Mutations in a minibinder against a LytR/AlgR response regulator

The target is a Lactobacillus response regulator of the LytR/AlgR family.

Target sequence: MKVKVELNKDQDLPLAVIYTDKMTEEVERAVEFLESSVSSAPLIAQQEDRLVIIKPSDVILVRVEGGDTVIYTGKGKHFSRKRLYEVYQQLGQGFMQISKQTVVNLSYLESVEASFNGTMFLRLEHGLSDYISRKYLPNFKQYLGL

Starting binder: GIREYVARMRALFRRGRELGESGTLEEVNALFKAVTRDFRRTFKAGDARMREVALDNYRGLLRYYVQIVAARA

Backbone model:
Amino acid sequence: MKVKVELNKDQDLPLAVIYTDKMTEEVERAVEFLESSVSSAPLIAQQEDRLVIIKPSDVILVRVEGGDTVIYTGKGKHFSRKRLYEVYQQLGQGFMQISKQTVVNLSYLESVEASFNGTMFLRLEHGLSDYISRKYLPNFKQYLGL
Amino acid sequence: GIREYVARMRALFRRGRELGESGTLEEVNALFKAVTRDFRRTFKAGDARMREVALDNYRGLLRYYVQIVAARA
């Protein structure tokens, strides 16, 4: 496989294009590597006195609590030394920020309730919940095409 | 496959429309919970193409569910 890299200041994220006449195993492995690398470094958090690697698909909600970035999964809560926006960047599709403090995984959403003041309350699995703040409600509506 | 998933989601959407017109909020919430679980299973297990299809369909169903909730508030 011949590789060429061009620098373009207008490009926010790297773009890879593979020109091939067949979808070979070599091409498939290259695509798989590039797609996995887009998510960047593994999501590492602390539970008690241990470091754990968390798959993004297991994350239900991430919330800043008392200055700590807390990652919730079905196994409980885990503490990250990263800031909320850094964790959010590692999570990928299906996640949405709903307030300054909270990012949720829509695939764990159980219900939505209308709230007073015209915003919304989200309930997720494992007893987790939070409000969509007024500042973030337009983003939620835009995502849904409302 | 994708065809079966899309057919299943369209059936759930039709049921959601029926419950939106004549069902209780409890029935609507139960249906949506089942929709989300189906989406999560498909999204976790699927390849890149299936994940894209699943997410697009889920977004549409979530939009409709949110509209029902808002209308009844």

All structures and outcomes here are computed predictions, untested by experiment.

1. In the starting design, the first baseline, binder K44 touches target S57 and forms a salt bridge with target D58. Would you expect K44N, in helix 2, to destabilise the complex? No, the complex is predicted to be stabilised, and this variant becomes the baseline. The asparagine only grazes S57, while binder F32 gains target S111 and binder T36 loses target Y108. The salt bridge seems dispensable, though the contacts do not clearly explain the gain.

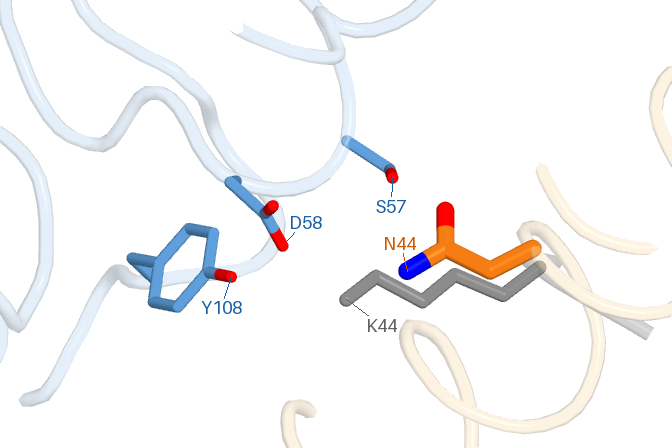
K44N near target S57, D58 and Y108, with the old side chain gray, the new one orange and target residues blue. Only one of the repeated predictions is pictured each time, with dashes for its possible hydrogen bonds; the discussion ignores those that don't recur across predictions.

2. In helix 3, binder R59 lies against target Y143 and L144, while binder R63 touches target L144 and L146 and hydrogen-bonds to the L144 backbone. Do R59F and R63I together compromise recognition of the target? Yes, predicted recognition suffers badly. The variant cannot be placed with confidence, so its contacts are unknown and neither mutation can be singled out.

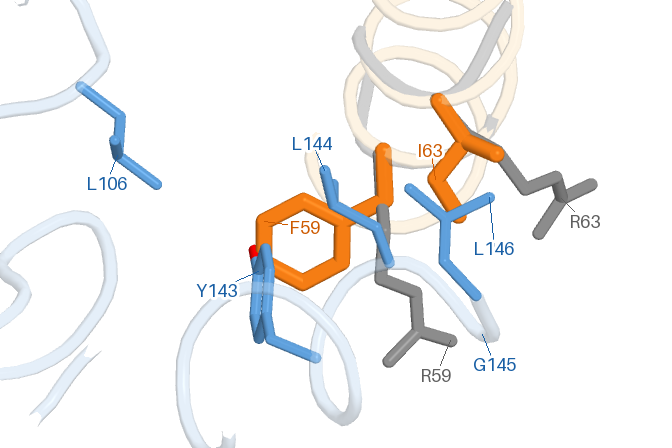
R59F and R63I laid onto the baseline pose, near target Y143, L144 and L146.

3. Binder A48, in helix 3, has no steady target contact, and binder R59 touches target Y143 and L144. If you tried A48K with R59W, what would you anticipate? A large decline in predicted binding. K48 stays unengaged. The tryptophan adds target M96 and L106, but binder F32 loses target E110 and S111, and binder V66 trades target V112 for L146. The bulky ring may shift the binder, though its effect is not isolated.

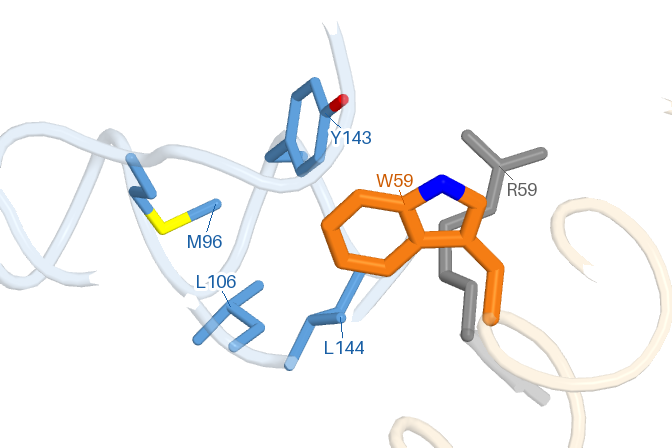
R59W with target M96, L106, Y143 and L144.

4. Binder R40, in helix 2, touches target S107 and Y108, hydrogen-bonds to the S107 backbone and pairs with target E125. Binder Y65, in helix 3, touches target S111 and V112, bonding to the latter's backbone. Would you agree that R40H with Y65F makes a better binder? No, predicted binding is far worse, with no reliable placement. Both mutations remove polar groups used at the interface, so either could be responsible.

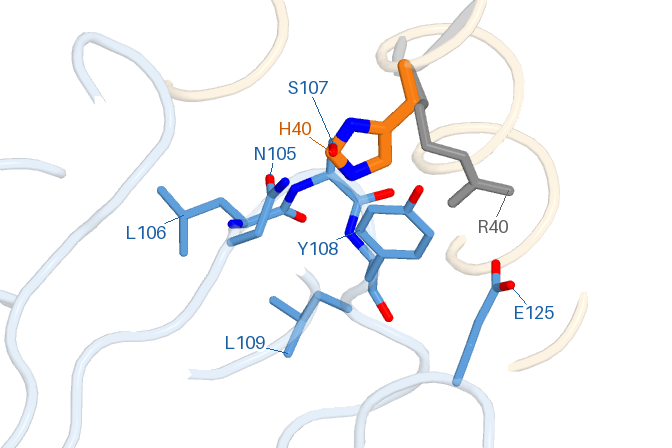
R40H laid onto the baseline pose, near target S107, Y108 and E125.

5. In helix 3, binder Y58 touches target L106 and hydrogen-bonds to its backbone, while binder V69 meets target V112 and E113. Would you expect Y58F with V69K to destabilise the complex? Yes, it is predicted to be greatly destabilised, and its arrangement is uncertain. Losing the tyrosine hydroxyl and replacing a compact nonpolar side chain with a charged one are both plausible causes.

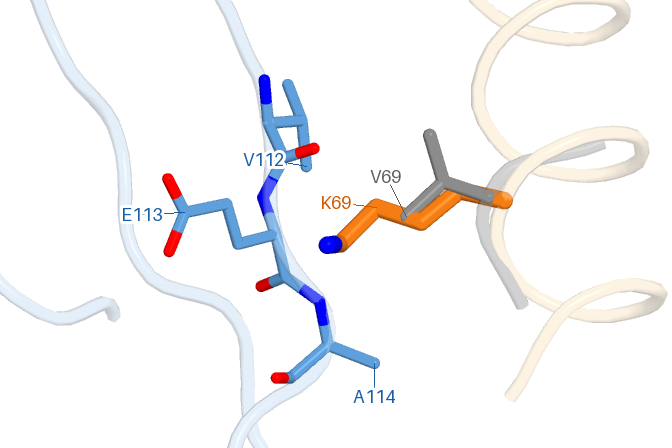
V69K laid onto the baseline pose, near target V112, E113 and A114.

6. Binder R40 engages target S107, Y108 and E125. Does R40H alone compromise recognition? Yes, predicted recognition falls steeply. Histidine still touches S107 and Y108 and hydrogen-bonds to S107, but the salt bridge to E125 is gone. Shorter and mostly neutral, it probably lacks the reach and charge this site favors. This mutation could account for round 4, leaving the effect of Y65F unknown.

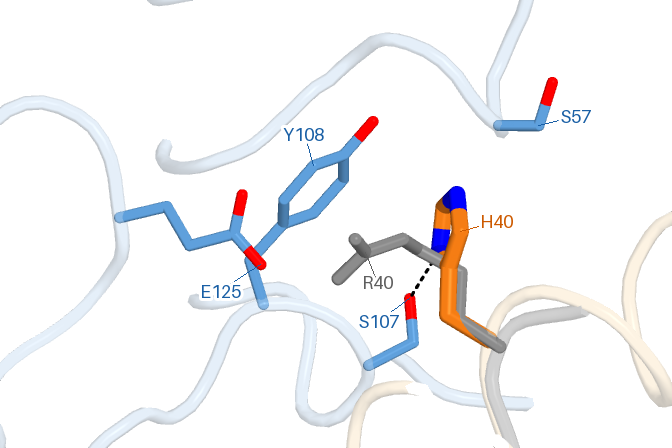
R40H with target S107, Y108 and E125.

7. Binder R63 rests on target L144 and L146 and bonds to the L144 backbone. What would you anticipate from R63E? A large decline in predicted binding. Glutamate touches both leucines but loses the hydrogen bond. It cannot donate to a backbone carbonyl, and its negative charge may be unwelcome near the end of the target chain.

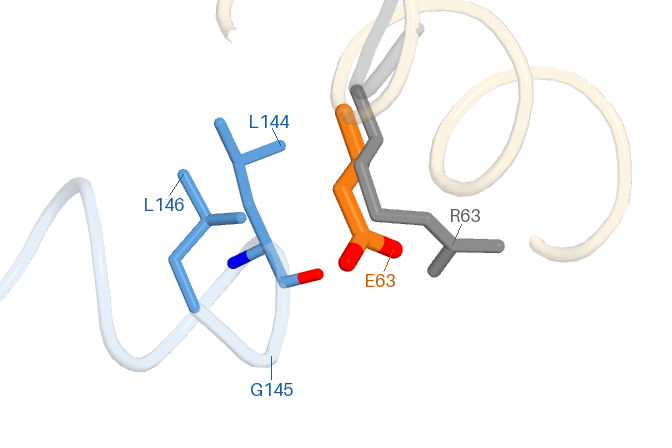
R63E with target L144, G145 and L146.

8. Binder T36, in helix 2, sits against target S107 and L109, hydrogen-bonding to the L109 backbone. Would you agree that T36I improves on the baseline? No, it is predicted to bind far worse. Isoleucine touches target L109 and E110 without that bond, and binder F32 loses target L109, E110 and S111. The larger, nonpolar side chain probably pushes this part of the helix away.

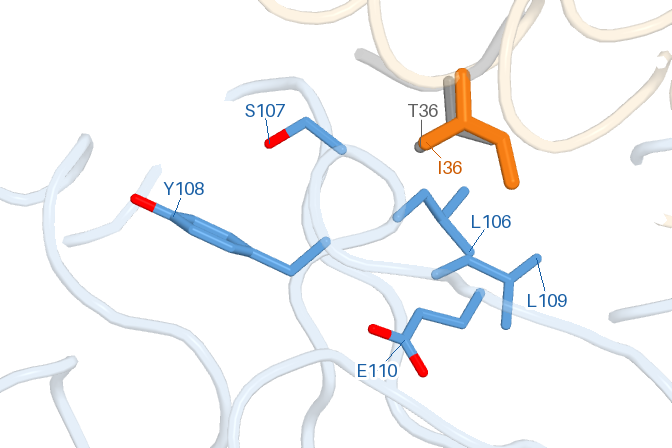
T36I with target S107, L109 and E110.

9. In helix 3, binder L55 touches target Q93, and binder R59 touches target Y143 and L144. Would you expect L55F with R59F to destabilise the complex? Yes, predicted stability drops sharply. Those contacts survive and F55 also reaches Y143, but binder Y58 no longer packs against target L106, and binder F32 loses target E110 and S111. As in round 3, aromatic bulk may disturb the fit elsewhere.

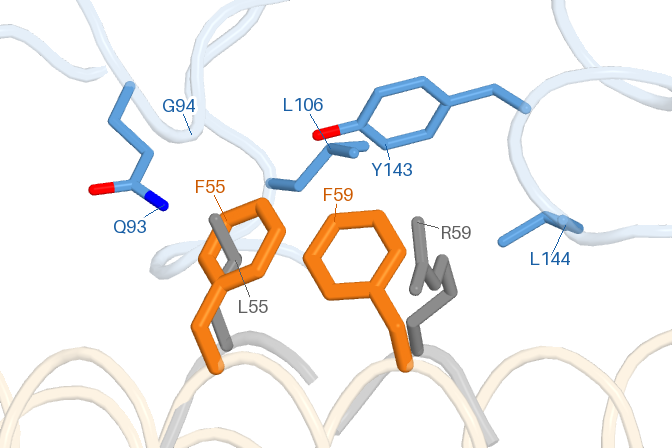
L55F and R59F with target Q93, L106, Y143 and L144.

10. Neither binder L25, in helix 2, nor binder A70, in helix 3, steadily touches the target. Does L25M with A70L compromise recognition? No, predicted recognition improves, and both mutations enter the baseline. M25 stays unengaged, L70 reaches target M120 and binder V66 gains target L146, although binder T36 loses its hydrogen bond. Extra hydrophobic packing is a plausible reason, but the two mutations are not tested separately.

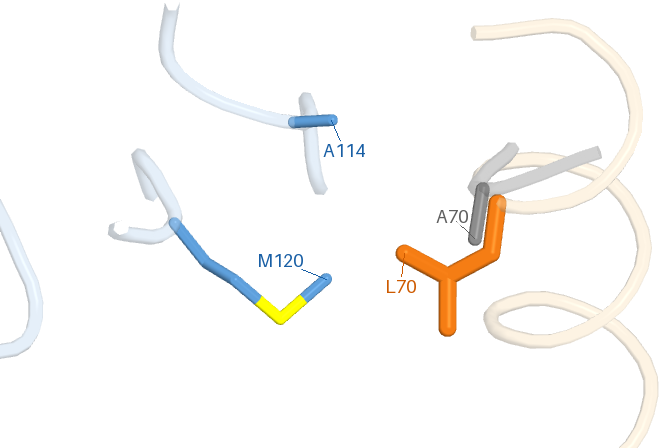
A70L with target A114 and M120.

11. Binder L55 meets target Q93, and binder Y58 holds target L106 through packing and a backbone hydrogen bond. If you tried L55M with Y58I, what would you anticipate? A large decline in predicted binding. Methionine keeps Q93 and adds target G94, but isoleucine makes no lasting contact. Together with round 5, this suggests the tyrosine matters, although neither round changes it alone.

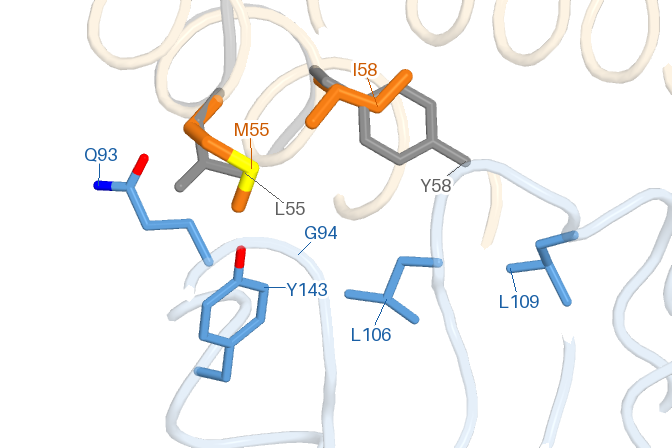
L55M and Y58I with target Q93, G94 and L106.

12. Binder A45, in helix 2, has no consistent partner on the target. Would you agree that A45S makes a better binder? No, predicted binding is about equal, and the baseline keeps alanine. Serine finds no partner either, which probably explains the indifference, even though binder K33 gains a salt bridge with target E110.

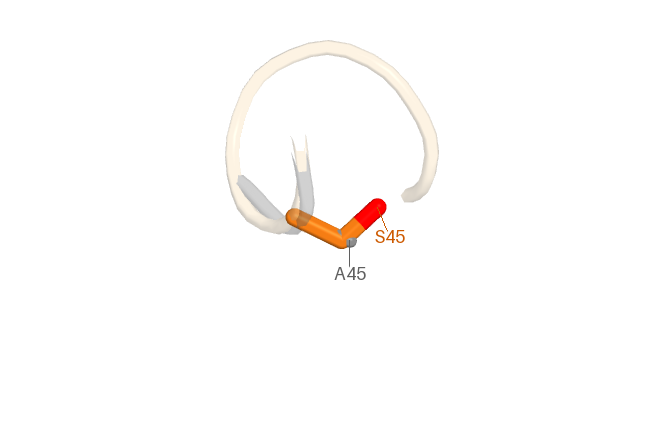
A45S, with no target residue close enough to draw.

13. Binder L12, in helix 1, and binder Y64, in helix 3, both lack steady target contacts. Would you expect L12N with Y64E to destabilise the complex? No, it is predicted to be stabilised, and both mutations are carried forward. Neither new residue engages the target. Binder K33 gains a salt bridge with target E110, but that also appears in round 12 without benefit, so the contacts leave this improvement unexplained.

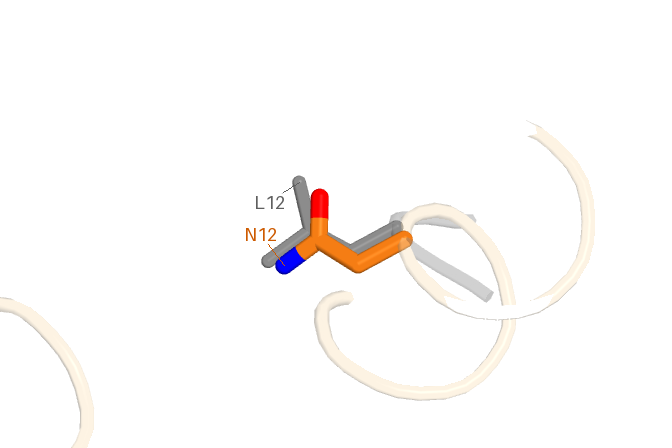
L12N, with the old binder laid onto the new pose and no target residue close enough to draw.

14. Binder R63 engages target L144 and L146, and binder V69 touches target V112 and E113. Does R63M with V69Y compromise recognition? Yes, predicted recognition is far poorer, and no trustworthy arrangement emerges. Methionine cannot supply arginine's hydrogen bond, and tyrosine may be too large for valine's place. Either could contribute.

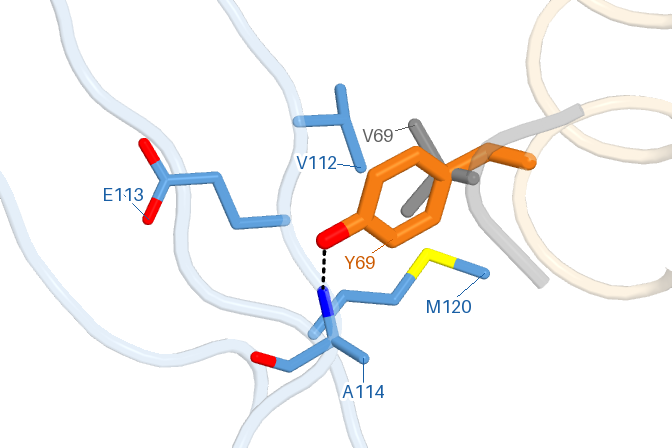
V69Y with target V112, E113, A114 and M120.

15. With binder V69 still against target V112 and E113, what would you anticipate from V69K alone? A decline in predicted binding. Lysine forms a salt bridge with E113 but loses V112, suggesting that the charge pair does not repay the lost nonpolar packing. The drop is milder than in round 5, which hints that Y58F contributes there, although the baselines differ.

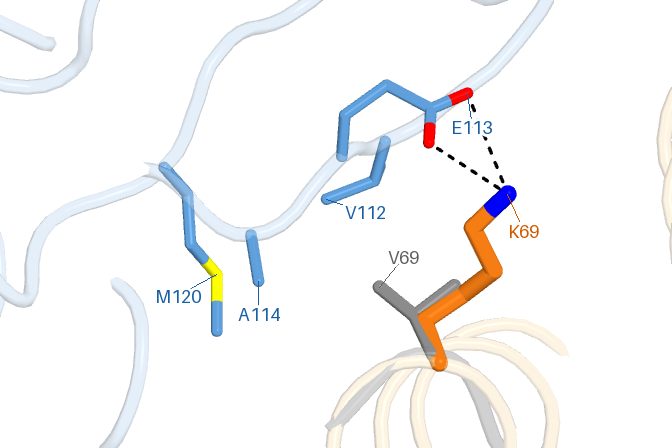
V69K with target V112, E113, A114 and M120.

16. Binder T36 touches target S107 and L109, while binder R51, in helix 3, only brushes target E32. Would you agree that T36L with R51H beats the baseline? No, it is predicted to bind far worse. H51 grazes target Q93, L36 meets target L109 and E110, and binder F32 again loses target L109, E110 and S111. The resemblance to round 8 points to bulk at position 36, especially as this baseline already lacks the threonine's hydrogen bond, though R51H may contribute.

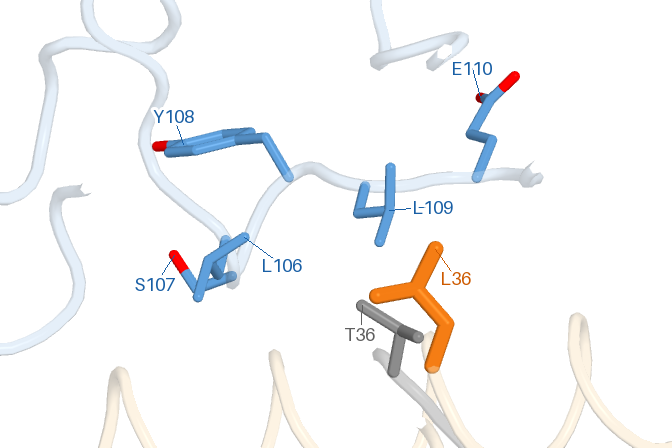
T36L with target S107, L109 and E110.

17. Binder R63 lies along target L144 and L146, bonded to the L144 backbone. Would you expect R63P to destabilise the complex? Yes, a large loss of stability is predicted. Proline keeps only packing against L144. Binder F43 and L55 also lose target Q93, and binder R59 loses target L144. Lacking a backbone NH, proline probably distorts helix 3 as well as removing the side-chain bond.

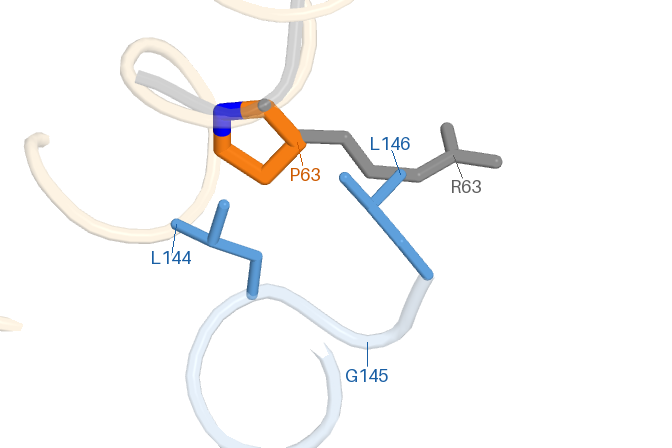
R63P with target L144, G145 and L146.

18. Binder L70 rests against target M120. Does L70E compromise recognition? No, predicted recognition is essentially unaffected, and the baseline keeps leucine. Glutamate still touches M120 and adds a salt bridge with target K141, while binder V69 gains target A114. The new charge pair may offset the reduced hydrophobicity.

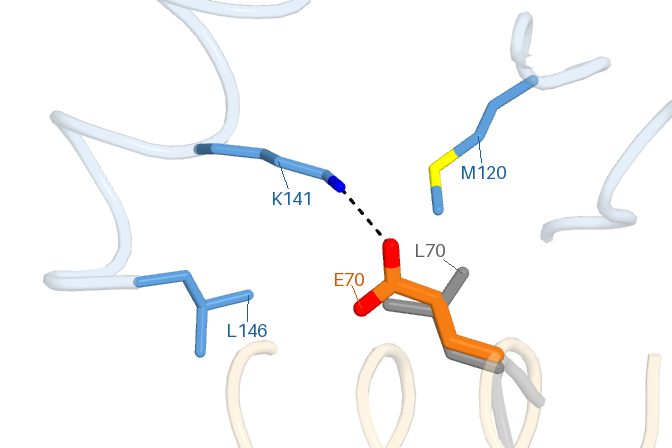
L70E with target M120, K141 and L146.

The best design is the baseline from round 13. It carries L12N, L25M, K44N, Y64E and A70L, has a confidently modelled interface, and is predicted to bind far better than the start.

Final binder: GIREYVARMRANFRRGRELGESGTMEEVNALFKAVTRDFRRTFNAGDARMREVALDNYRGLLREYVQIVLARA

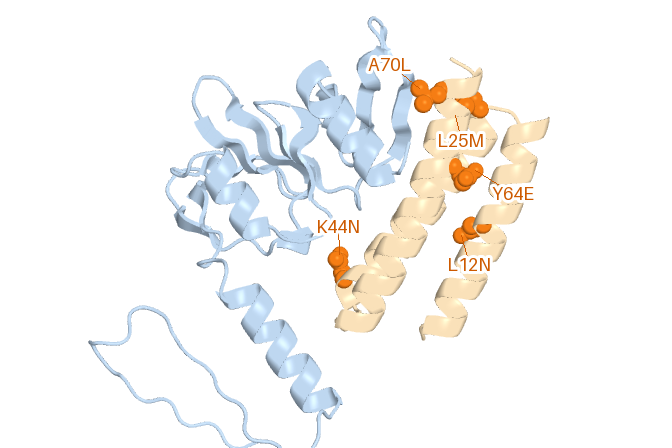
The whole final complex, with the target pale blue, the binder pale orange and side chains that differ from the start as orange spheres.

The predictions favor a binder whose helices 2 and 3 cover target residues 106–113 and the hydrophobic patch around target L144. The clearest preferences, each supported by a single mutation, are for a small side chain like threonine at binder position 36, arginine at 40 to reach target S107 and E125, arginine at 63 to bond to the target's L144 backbone, and compact, nonpolar valine at 69. Paired mutations suggest, less firmly, keeping tyrosine at 58 and avoiding aromatic rings at 59. Binder F32, L62, Y65 and V66 supply further modelled packing, though none is tested alone.

There is more freedom at binder position 70, where leucine and glutamate both reach target M120, and at 44, where no salt bridge seems necessary. The predictions disfavor extra bulk at 36, histidine at 40, glutamate or proline at 63, and new contacts that come at the cost of established packing.